The target was a transporter, or possibly one domain of it, with this sequence: MAINMTQTNNPLHGITLEKLLTELVEHYGWEELGYRINIRCFNQDPSIKSSLKFLRKTEWARTKVEELYIRTKK

The starting design was an antibody Fv with these heavy and light variable domains: VH: EVQLVQSGAEVKKPGASVKVSCKASGYTFTDYNMHWVRQAPGQGLEWIGGIQFLRGKTYYRRKFQGRVTMTADTSTSTVYMELSSLRSEDTAVYYCARTIDDRTGSILTLAYWGQGTLVTVSS VL: DVQVTQSPSSLSASVGDRVTITCRSSQSIKELLVPPEYSWYLHKPGKAPQLLIYDDDYRASGVPDRFSGSGSGTDFTLTISSLQPEDFATYYCLQALSPTLTFGQGTKVEIK

Co-folded model of the target and the binder:
């Protein structure tokens, strides 16, 4: 389930997708992140820029990333 | 529906090799990792290793390193596990298992299992 | 390698009993990029293992609500609130310390 990042009680409130992804990459590294979320942009020549481009266009993948972030911060 | 269908039982002599297959259907094969788990008679479950298709990476439990090879054929959606230099203690039921369809990033949970393949190693 | 120890190794119980199984890791500090994750499996002879609990406390699809998981970090517990005849089986925890999966030694739940 996708979470609206602008809601006050949303655990993603006030965080941009770029910051959210950057924190995940810092926490897991690209290899572990790509193992957990098995998409090409995390596994084949990964970068923040290319991954953001894909995630902004791909709702199911963005949902997986956001849910991993929530799980990581609990 | 996710299905994992394994090859039939094998009887092998010590020192031989065995190659067990696991054919997947009902999902996009390369989107999920595959793992192999075995259970010898009277023993618990034991993880052997896994394969990540997108990076072409394999991960093996240390005790199997050097004796196990996991490969895949994406055109037939089939994963293989080959175990060499067989010993009597390798007698076990071997399972392939696919990770859960994960909305939380928990890719290390084994939700879908093959029916098992009995490998018997005897003189 | 990381060692995962289940407690108890076996138990005898009656239908209707509350059963608690604990899983603990020896936890290697040299590979702690992320905390370990736990899942629980039921296994009966002649059948494939069945996922019960994953991601600490989520029940897998079709698993009755008498099964619950709890705990965090290195200590995890599976609870069966009221044991049923079909629950006599061997239970395994699985610790995931990516990319490695380690099963506990199993807990056999037998009829008293």
């Amino acid at each position: 389930m996708a979470i609206n990042m602008t809601q006050t009680n949303n655990p993603l409130h006030g965080i941009t997708l770029e910051k959210l992804l950057t924190e995940l990459v810092e926490h897991y590294g690209w290899e572990e992140l790509g193992y957990r979320i098995n998409i090409r942009c995390f596994n084949q020549d990964p970068s923040i820029k290319s991954s953001l481009k894909f995630l902004r266009k791909t709702e199911w993948a963005r949902t997986k990333v956001e849910e991993l972030y929530i799980r990581t911060k609990k | 529906e996710v299905q994992l269908v394994q090859s039939g039982a094998e009887v092998k002599k010590p020192g031989a090799s065995v190659k067990v297959s696991c054919k997947a259907s009902g999902y996009t094969f390369t989107d999920y990792n595959m793992h192999w788990v075995r259970q010898a008679p009277g023993q618990g479950l034991e993880w052997i290793g896994g394969i990540q298709f997108l990076r072409g990476k394999t991960y093996y439990r240390r005790k199997f390193q050097g004796r196990v090879t996991m490969t895949a054929d994406t055109s037939t959606s089939t994963v293989y596990m080959e175990l060499s230099s067989l010993r009597s203690e390798d007698t076990a039921v071997y399972y392939c298992a696919r990770t859960i369809d994960d909305r939380t990033g928990s890719i290390l949970t084994l939700a879908y299992w093959g029916q098992g393949t009995l490998v018997t190693v005897s003189s | 390698d990381v060692q995962v120890t289940q407690s108890p190794s076996s138990l005898s119980a009656s239908v209707g009993d509350r059963v608690t199984i604990t899983c603990r890791s020896s936890q290697s500090i040299k590979e702690l990029l992320v905390p370990p994750e736990y899942s629980w499996y039921l296994h009966k002879p002649g059948k494939a293992p069945q996922l019960l609990i994953y991601d600490d406390d989520y029940r897998a699809s079709g698993v009755p609500d008498r099964f619950s998981g709890s705990g965090s970090g290195t200590d995890f517990t599976l609870t069966i609130s009221s044991l049923q005849p079909e629950d006599f089986a061997t239970y395994y925890c699985l610790q995931a310390l990516s990319p490695t999966l380690t099963f506990g030694q199993g807990t056999k739940v037998e009829i008293k």

Binder residues are marked heavy or light and numbered sequentially along each chain, not by an antibody scheme. All structures and binding effects described here were predicted, and none was measured.

The site centred on a helical stretch of the target that presented acidic Glu31 and Glu32, aromatic Tyr35 and basic Arg36. It continued through the loop residues Asn38 and Ile39 to Arg40, Phe42, Asn43 and Gln44. Further along the target chain, Trp60, Lys64 and Arg71 formed another helical surface.

In the starting model, the binder's CDR-H2 lay along the target from Glu31 to Gln44, making contact through heavy Gln52, Leu54, Arg55 and Lys57. Target Tyr35 was surrounded by heavy Asn33, Gln52, Tyr59, Ile107 and Leu108, together with light Pro99. Light Glu37 and Asp55 formed salt bridges with target Arg71, while light Val34 rested against target Tyr28.

The first variant, heavy Arg103Glu in CDR-H3, ranked worse than the starting design. The arginine had only grazed target Lys64 and Glu67, and the mutated binder could not be placed reliably on the target. Reversing the charge may have set up repulsion with Glu67, but the nearby lysine could equally have welcomed an acid, so these faint contacts did not explain the result.

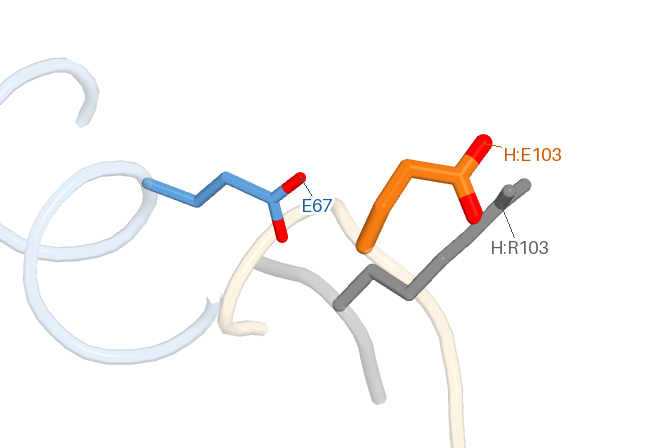
Heavy Arg103Glu is shown beside target Glu67, with the old side chain in gray, the new one in orange and the target in blue. Only one of the repeated predictions is pictured each time, with dashes for its possible hydrogen bonds; some don't hold up in repeat predictions, and the text doesn't count them.

With heavy Leu54Val in CDR-H2, predicted affinity was lower. The leucine had nestled against target Asn38, Ile39, Arg40 and Asn43, and its backbone had made a hydrogen bond to target Gln44. The valine variant gave no dependable model of the complex. Valine is shorter and branches closer to the backbone, so it probably could not fill the same space, even though it is also hydrophobic.

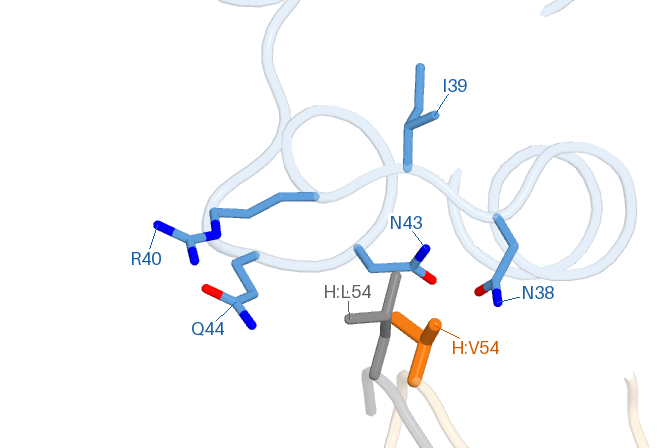
Heavy Leu54Val is shown with target Asn38, Ile39, Arg40, Asn43 and Gln44.

The neighbouring mutation, heavy Arg55Tyr, was also expected to hurt binding. The arginine had lain against target Glu31 and Asn43, forming hydrogen bonds to Asn43 and to the backbone of target Phe42. Where the tyrosine would sit remained uncertain. A rigid ring with a single hydroxyl is likely a poor substitute for a flexible, positively charged side chain that can donate hydrogen bonds in several directions.

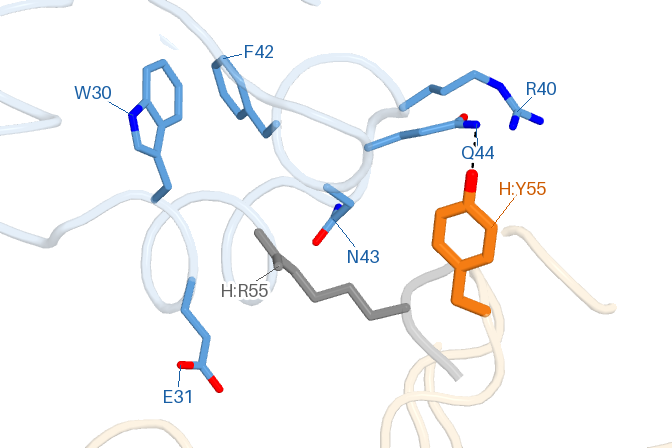
Heavy Arg55Tyr appears among target Trp30, Glu31, Arg40, Phe42, Asn43 and Gln44.

Heavy Gly105Asp in CDR-H3 left predicted binding essentially unchanged. The glycine had been at the edge of contact with target Arg36 and Arg71, whereas the aspartate reached Arg71 and formed a salt bridge. Pairing charges means stripping some water from both, and replacing glycine restricts a loop's backbone, so either cost might have cancelled the gain. The mutation was not kept.

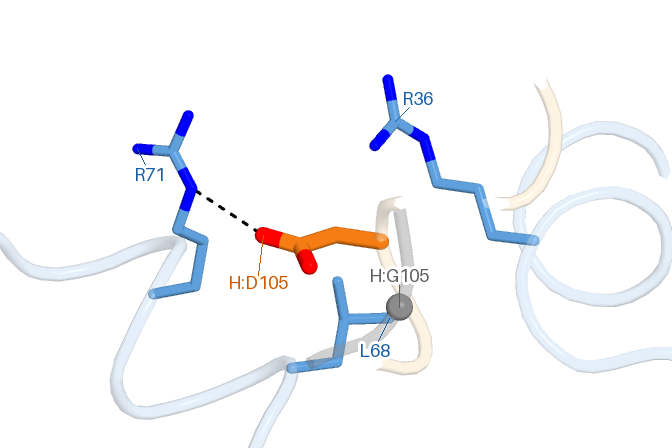
Heavy Gly105Asp is drawn with target Arg36, Leu68 and Arg71.

The double variant heavy Gln52Lys/light Pro99Met ranked worse than the starting design. Heavy Gln52 had touched target Tyr35 and made hydrogen bonds to target Asn38, Asn43 and the backbone of Gly34. Light Pro99, in CDR-L3, had also leaned on Tyr35. No trustworthy arrangement emerged for the variant. Lysine cannot accept hydrogen bonds as glutamine does, and methionine lacks the ring with which proline stiffens a loop, so either mutation or both could have been responsible.

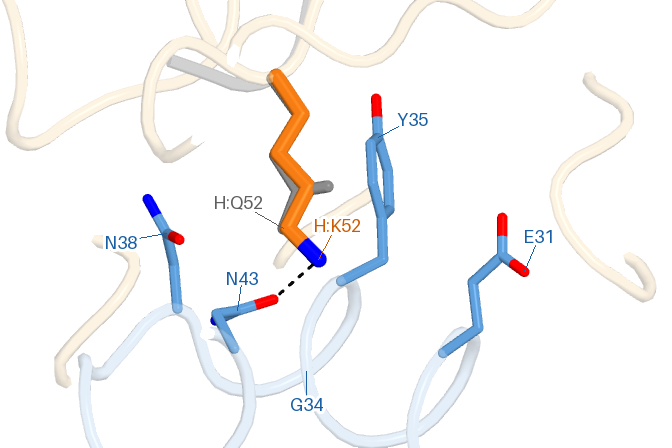
Heavy Gln52Lys is shown with target Glu31, Gly34, Tyr35, Asn38 and Asn43.

Light Asp55Gln in CDR-L2 made no appreciable difference to predicted affinity. The aspartate's salt bridge to target Arg71 disappeared, and the glutamine only brushed that residue. Elsewhere, heavy Arg103 came against target Trp60, heavy Ile107 against target Asn38, and light Val34 against target Glu32. These contacts may have compensated, or the salt bridge may have been worth little. The starting design remained the best design so far.

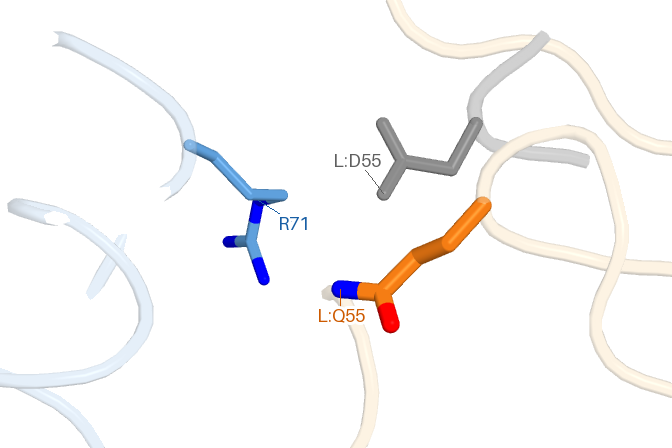
Light Asp55Gln is drawn next to target Arg71.

Heavy Lys57Phe in CDR-H2 reduced predicted binding. The lysine had run alongside target Glu31 and formed a salt bridge with it, and the phenylalanine variant could not be modelled with confidence. The likely cause was that an acidic group lost its partner and was offered a bulky nonpolar ring in exchange.

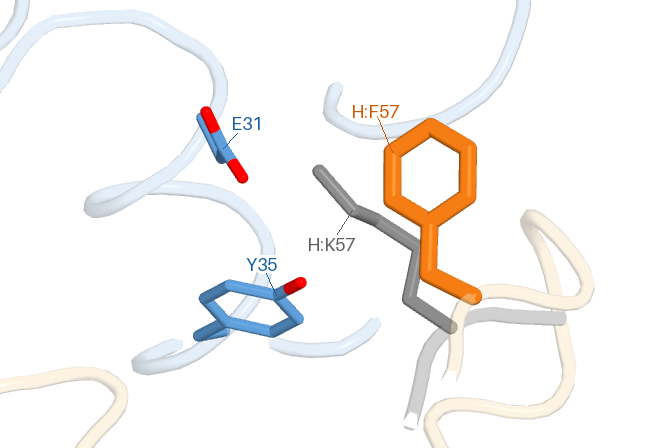
Heavy Lys57Phe is shown with target Glu31 and Tyr35.

The double variant heavy Ile107Ala/light Glu37Tyr ranked far better and became the best design so far. In CDR-H3, the isoleucine had pressed against target Tyr35 and Arg36. The alanine touched target Tyr35 and Asn38, and its backbone formed a hydrogen bond with the backbone of Tyr35. In CDR-L1, the glutamate's salt bridges to target Arg36 and Arg71 gave way to a tyrosine lying against Arg36.

The binder also shifted on the target. Heavy Arg55 gained a hydrogen bond to the backbone of target Glu31 and contact with Tyr35, and heavy Asp102 reached target Asn38. Heavy Asn33 and Gln52 lost their hydrogen bonds to Asn38, and Gln52 also lost its bond to the backbone of target Gly34. The smaller side chain plausibly let the backbones approach each other, and an aromatic ring can be a good partner for arginine's flat guanidinium group. Neither mutation was tried alone, however, so the credit belonged to the pair, and both were carried forward.

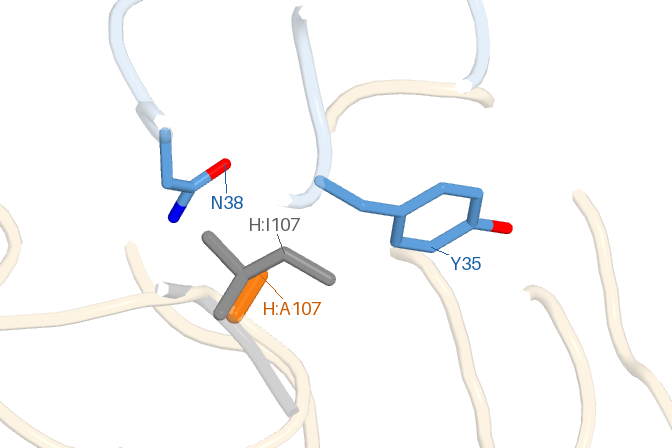
Heavy Ile107Ala is shown with target Tyr35 and Asn38, with the old binder laid onto the new pose.

On that background, light Val34Phe in CDR-L1 gave higher predicted affinity. The valine had contacted target Tyr28 and Glu32, and the phenylalanine kept both while extending to target His27. Hydrogen bonds from heavy Asn33 and Gln52 to target Asn38 returned, and Gln52 also bonded to target Asn43. In exchange, heavy Arg55 and Asp102 gave up the contacts they had just gained. The larger ring probably covered this partly aromatic patch more fully, although the adjustments elsewhere may have contributed. The mutation joined the best design so far.

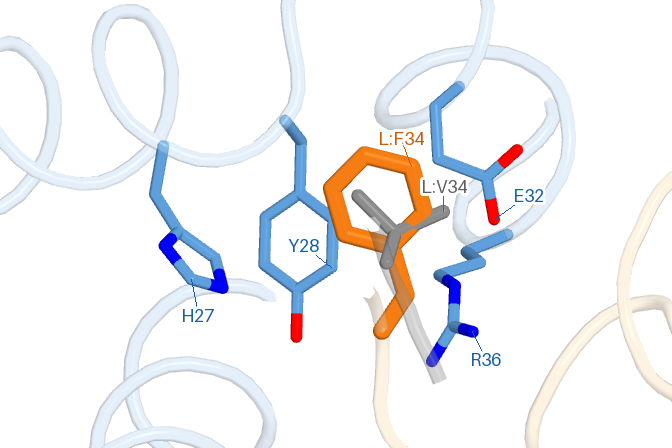
Light Val34Phe appears with target His27, Tyr28, Glu32 and Arg36.

Heavy Arg55Pro sharply reduced predicted binding. In the best design so far, the arginine made hydrogen bonds to the backbones of target Trp30 and Phe42 and to Asn43, while lying against Glu31 and Asn43. Proline retained only a glancing contact with Asn43. The disturbance spread along CDR-H2: heavy Gln52 lost its bonds to target Asn38 and Asn43, and heavy Leu54 traded contact with Asn38 for contact with target Gln44. Proline has neither the reach nor the donors of arginine, and its constrained backbone may also have distorted the loop.

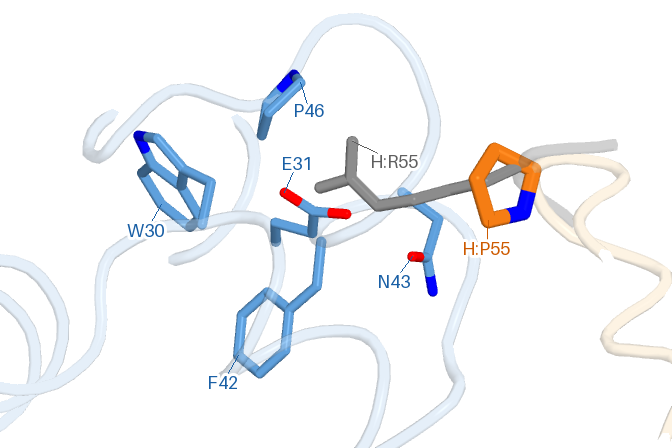
Heavy Arg55Pro is drawn with target Trp30, Glu31, Phe42, Asn43 and Pro46.

Heavy Arg55Leu likewise ranked far worse than the best design so far. No reliable structure was obtained, but a leucine side chain could not have supplied the arginine's hydrogen bonds to target Trp30, Phe42 and Asn43. Because leucine puts no unusual constraint on a backbone, this result suggested that the position depended on arginine's polar, charged tip, and that hydrophobic bulk was not enough.

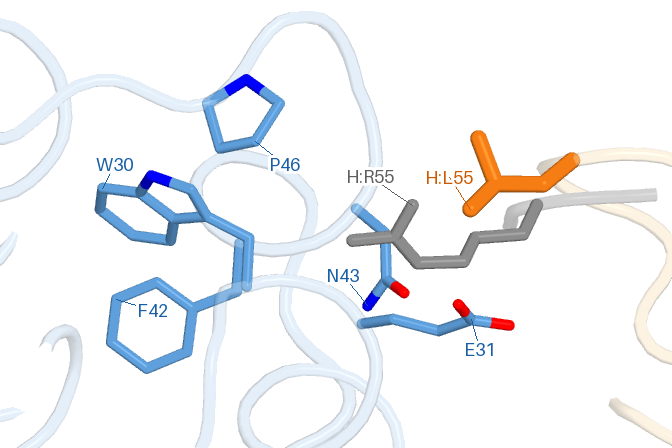
Heavy Arg55Leu is shown among target Trp30, Glu31, Phe42, Asn43 and Pro46.

For heavy Arg55Tyr/Ala107Trp, predicted affinity was much lower. The variant removed the arginine's hydrogen bonds and put the largest side chain where the alanine's backbone had been bonded to that of target Arg36. Its placement on the target was too uncertain to interpret. Tryptophan may have obstructed the close approach of the backbones, but heavy Arg55Tyr had already ranked worse alone in the starting design, so the tryptophan's share could not be separated.

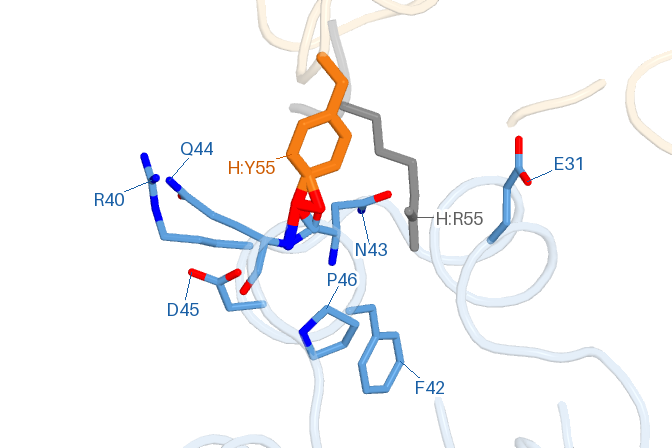
Heavy Arg55Tyr is drawn with target Glu31, Arg40, Phe42, Asn43, Gln44, Asp45 and Pro46.

Light Tyr37Lys was expected to hurt binding and was not kept. The tyrosine had rested against target Arg36 and Arg71, whereas the lysine brought a positive charge close to Arg71. Light Asp57 gained a salt bridge to that arginine and light Tyr58 came into contact with it, evidently without making up the difference. Charge repulsion and the loss of the ring's broad surface were both plausible causes.

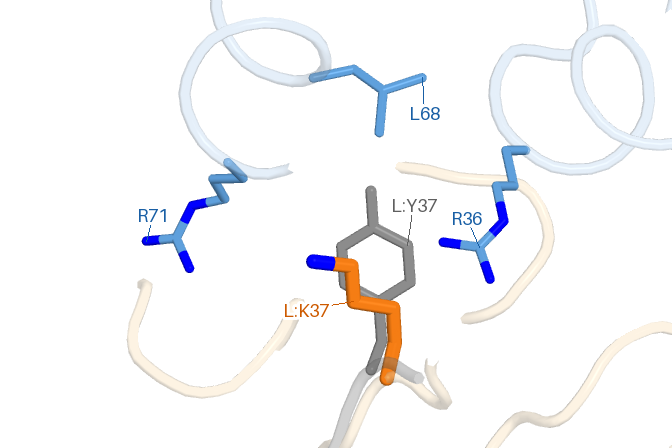
Light Tyr37Lys is shown with target Arg36, Leu68 and Arg71.

Heavy Asp102Arg in CDR-H3 ranked about level with the best design so far. The aspartate had touched target Trp60. The arginine kept that contact, added one with target Asn38 and made a hydrogen bond to the Asn38 backbone. Around it, heavy Gln52 bonded to target Tyr35, the backbone of heavy Thr104 bonded to target Lys64, and heavy Ser106 met target Arg36. However, heavy Asn33 and Gln52 lost their bonds to Asn38, and heavy Leu54 drew away from target Ile39. The gains and losses appeared to balance, and the aspartate stayed.

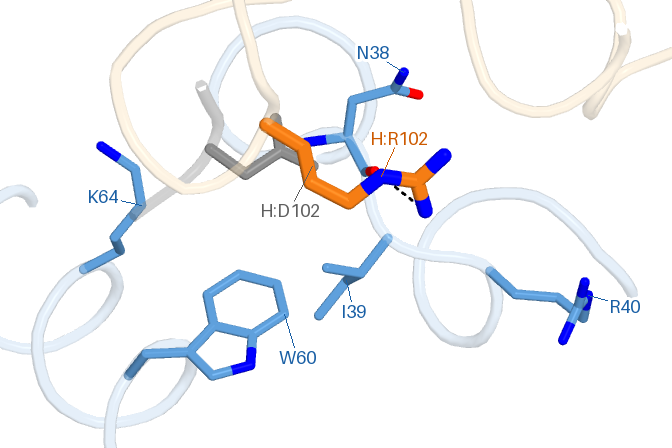
Heavy Asp102Arg appears with target Asn38, Ile39, Arg40, Trp60 and Lys64.

At the same position, heavy Asp102Leu improved predicted binding and was kept. Where the aspartate had met only target Trp60, the leucine lay against both Trp60 and Asn38. Arginine had reached the same residues, but leucine did so without displacing the surrounding hydrogen bonds. A compact nonpolar side chain probably also suited the tryptophan ring better than either charged residue did.

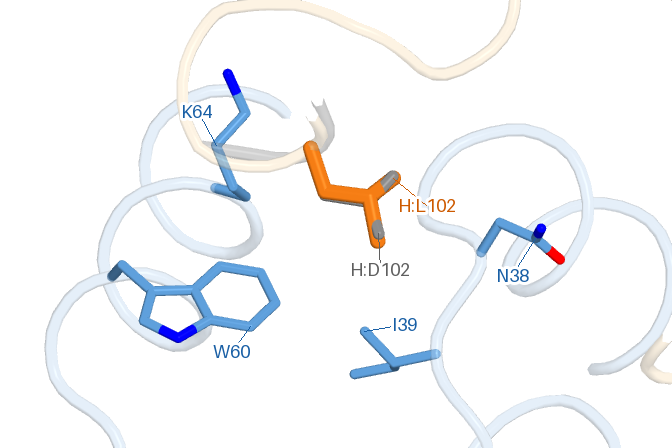
Heavy Asp102Leu is shown with target Asn38, Ile39, Trp60 and Lys64.

The best design overall combined heavy Asp102Leu/Ile107Ala with light Val34Phe/Glu37Tyr. It ranked far better than the starting design, and its interface was predicted with confidence.

Its sequence was: VH: EVQLVQSGAEVKKPGASVKVSCKASGYTFTDYNMHWVRQAPGQGLEWIGGIQFLRGKTYYRRKFQGRVTMTADTSTSTVYMELSSLRSEDTAVYYCARTIDLRTGSALTLAYWGQGTLVTVSS VL: DVQVTQSPSSLSASVGDRVTITCRSSQSIKELLFPPYYSWYLHKPGKAPQLLIYDDDYRASGVPDRFSGSGSGTDFTLTISSLQPEDFATYYCLQALSPTLTFGQGTKVEIK

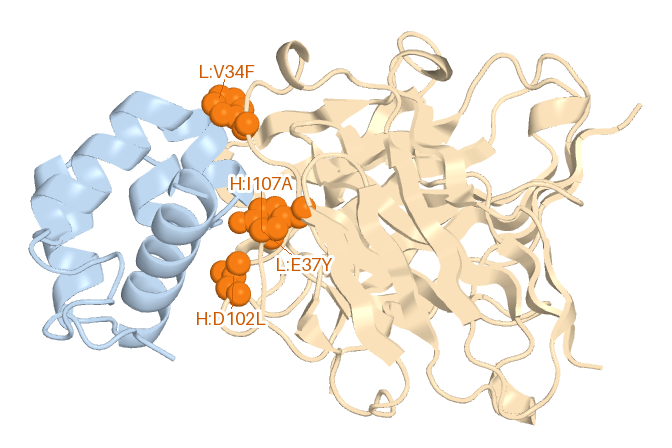
The whole final complex is shown with the target in pale blue, the binder in pale orange and the side chains that differ from the start as orange spheres.

Taken together, the predictions favored keeping CDR-H2 intact. Heavy Arg55 had the strongest support: it donated hydrogen bonds to target Asn43 and the backbones of Trp30 and Phe42, and tyrosine, proline and leucine all ranked worse there. Heavy position 54 did better with leucine than valine against target Asn38 to Asn43, and heavy position 57 with lysine than phenylalanine opposite target Glu31. Heavy Gln52 and light Pro99, both beside target Tyr35, also seemed worth preserving, although they were only changed together.

Around that core, the models favored an aromatic ring at light position 34 against target His27 and Tyr28, and a nonpolar side chain at heavy position 102 against target Asn38 and Trp60. The largest predicted gain came from pairing a small residue at heavy position 107, close to the target backbone, with tyrosine at light position 37, which ended up against target Arg36 and Arg71. The predictions argued against a positive charge at light position 37 and an acid at heavy position 103, and left bulk at heavy position 107 suspect. Adding or removing a single salt bridge to target Arg71 made little difference, so well-fitted uncharged side chains looked more promising on this surface than further charge pairs.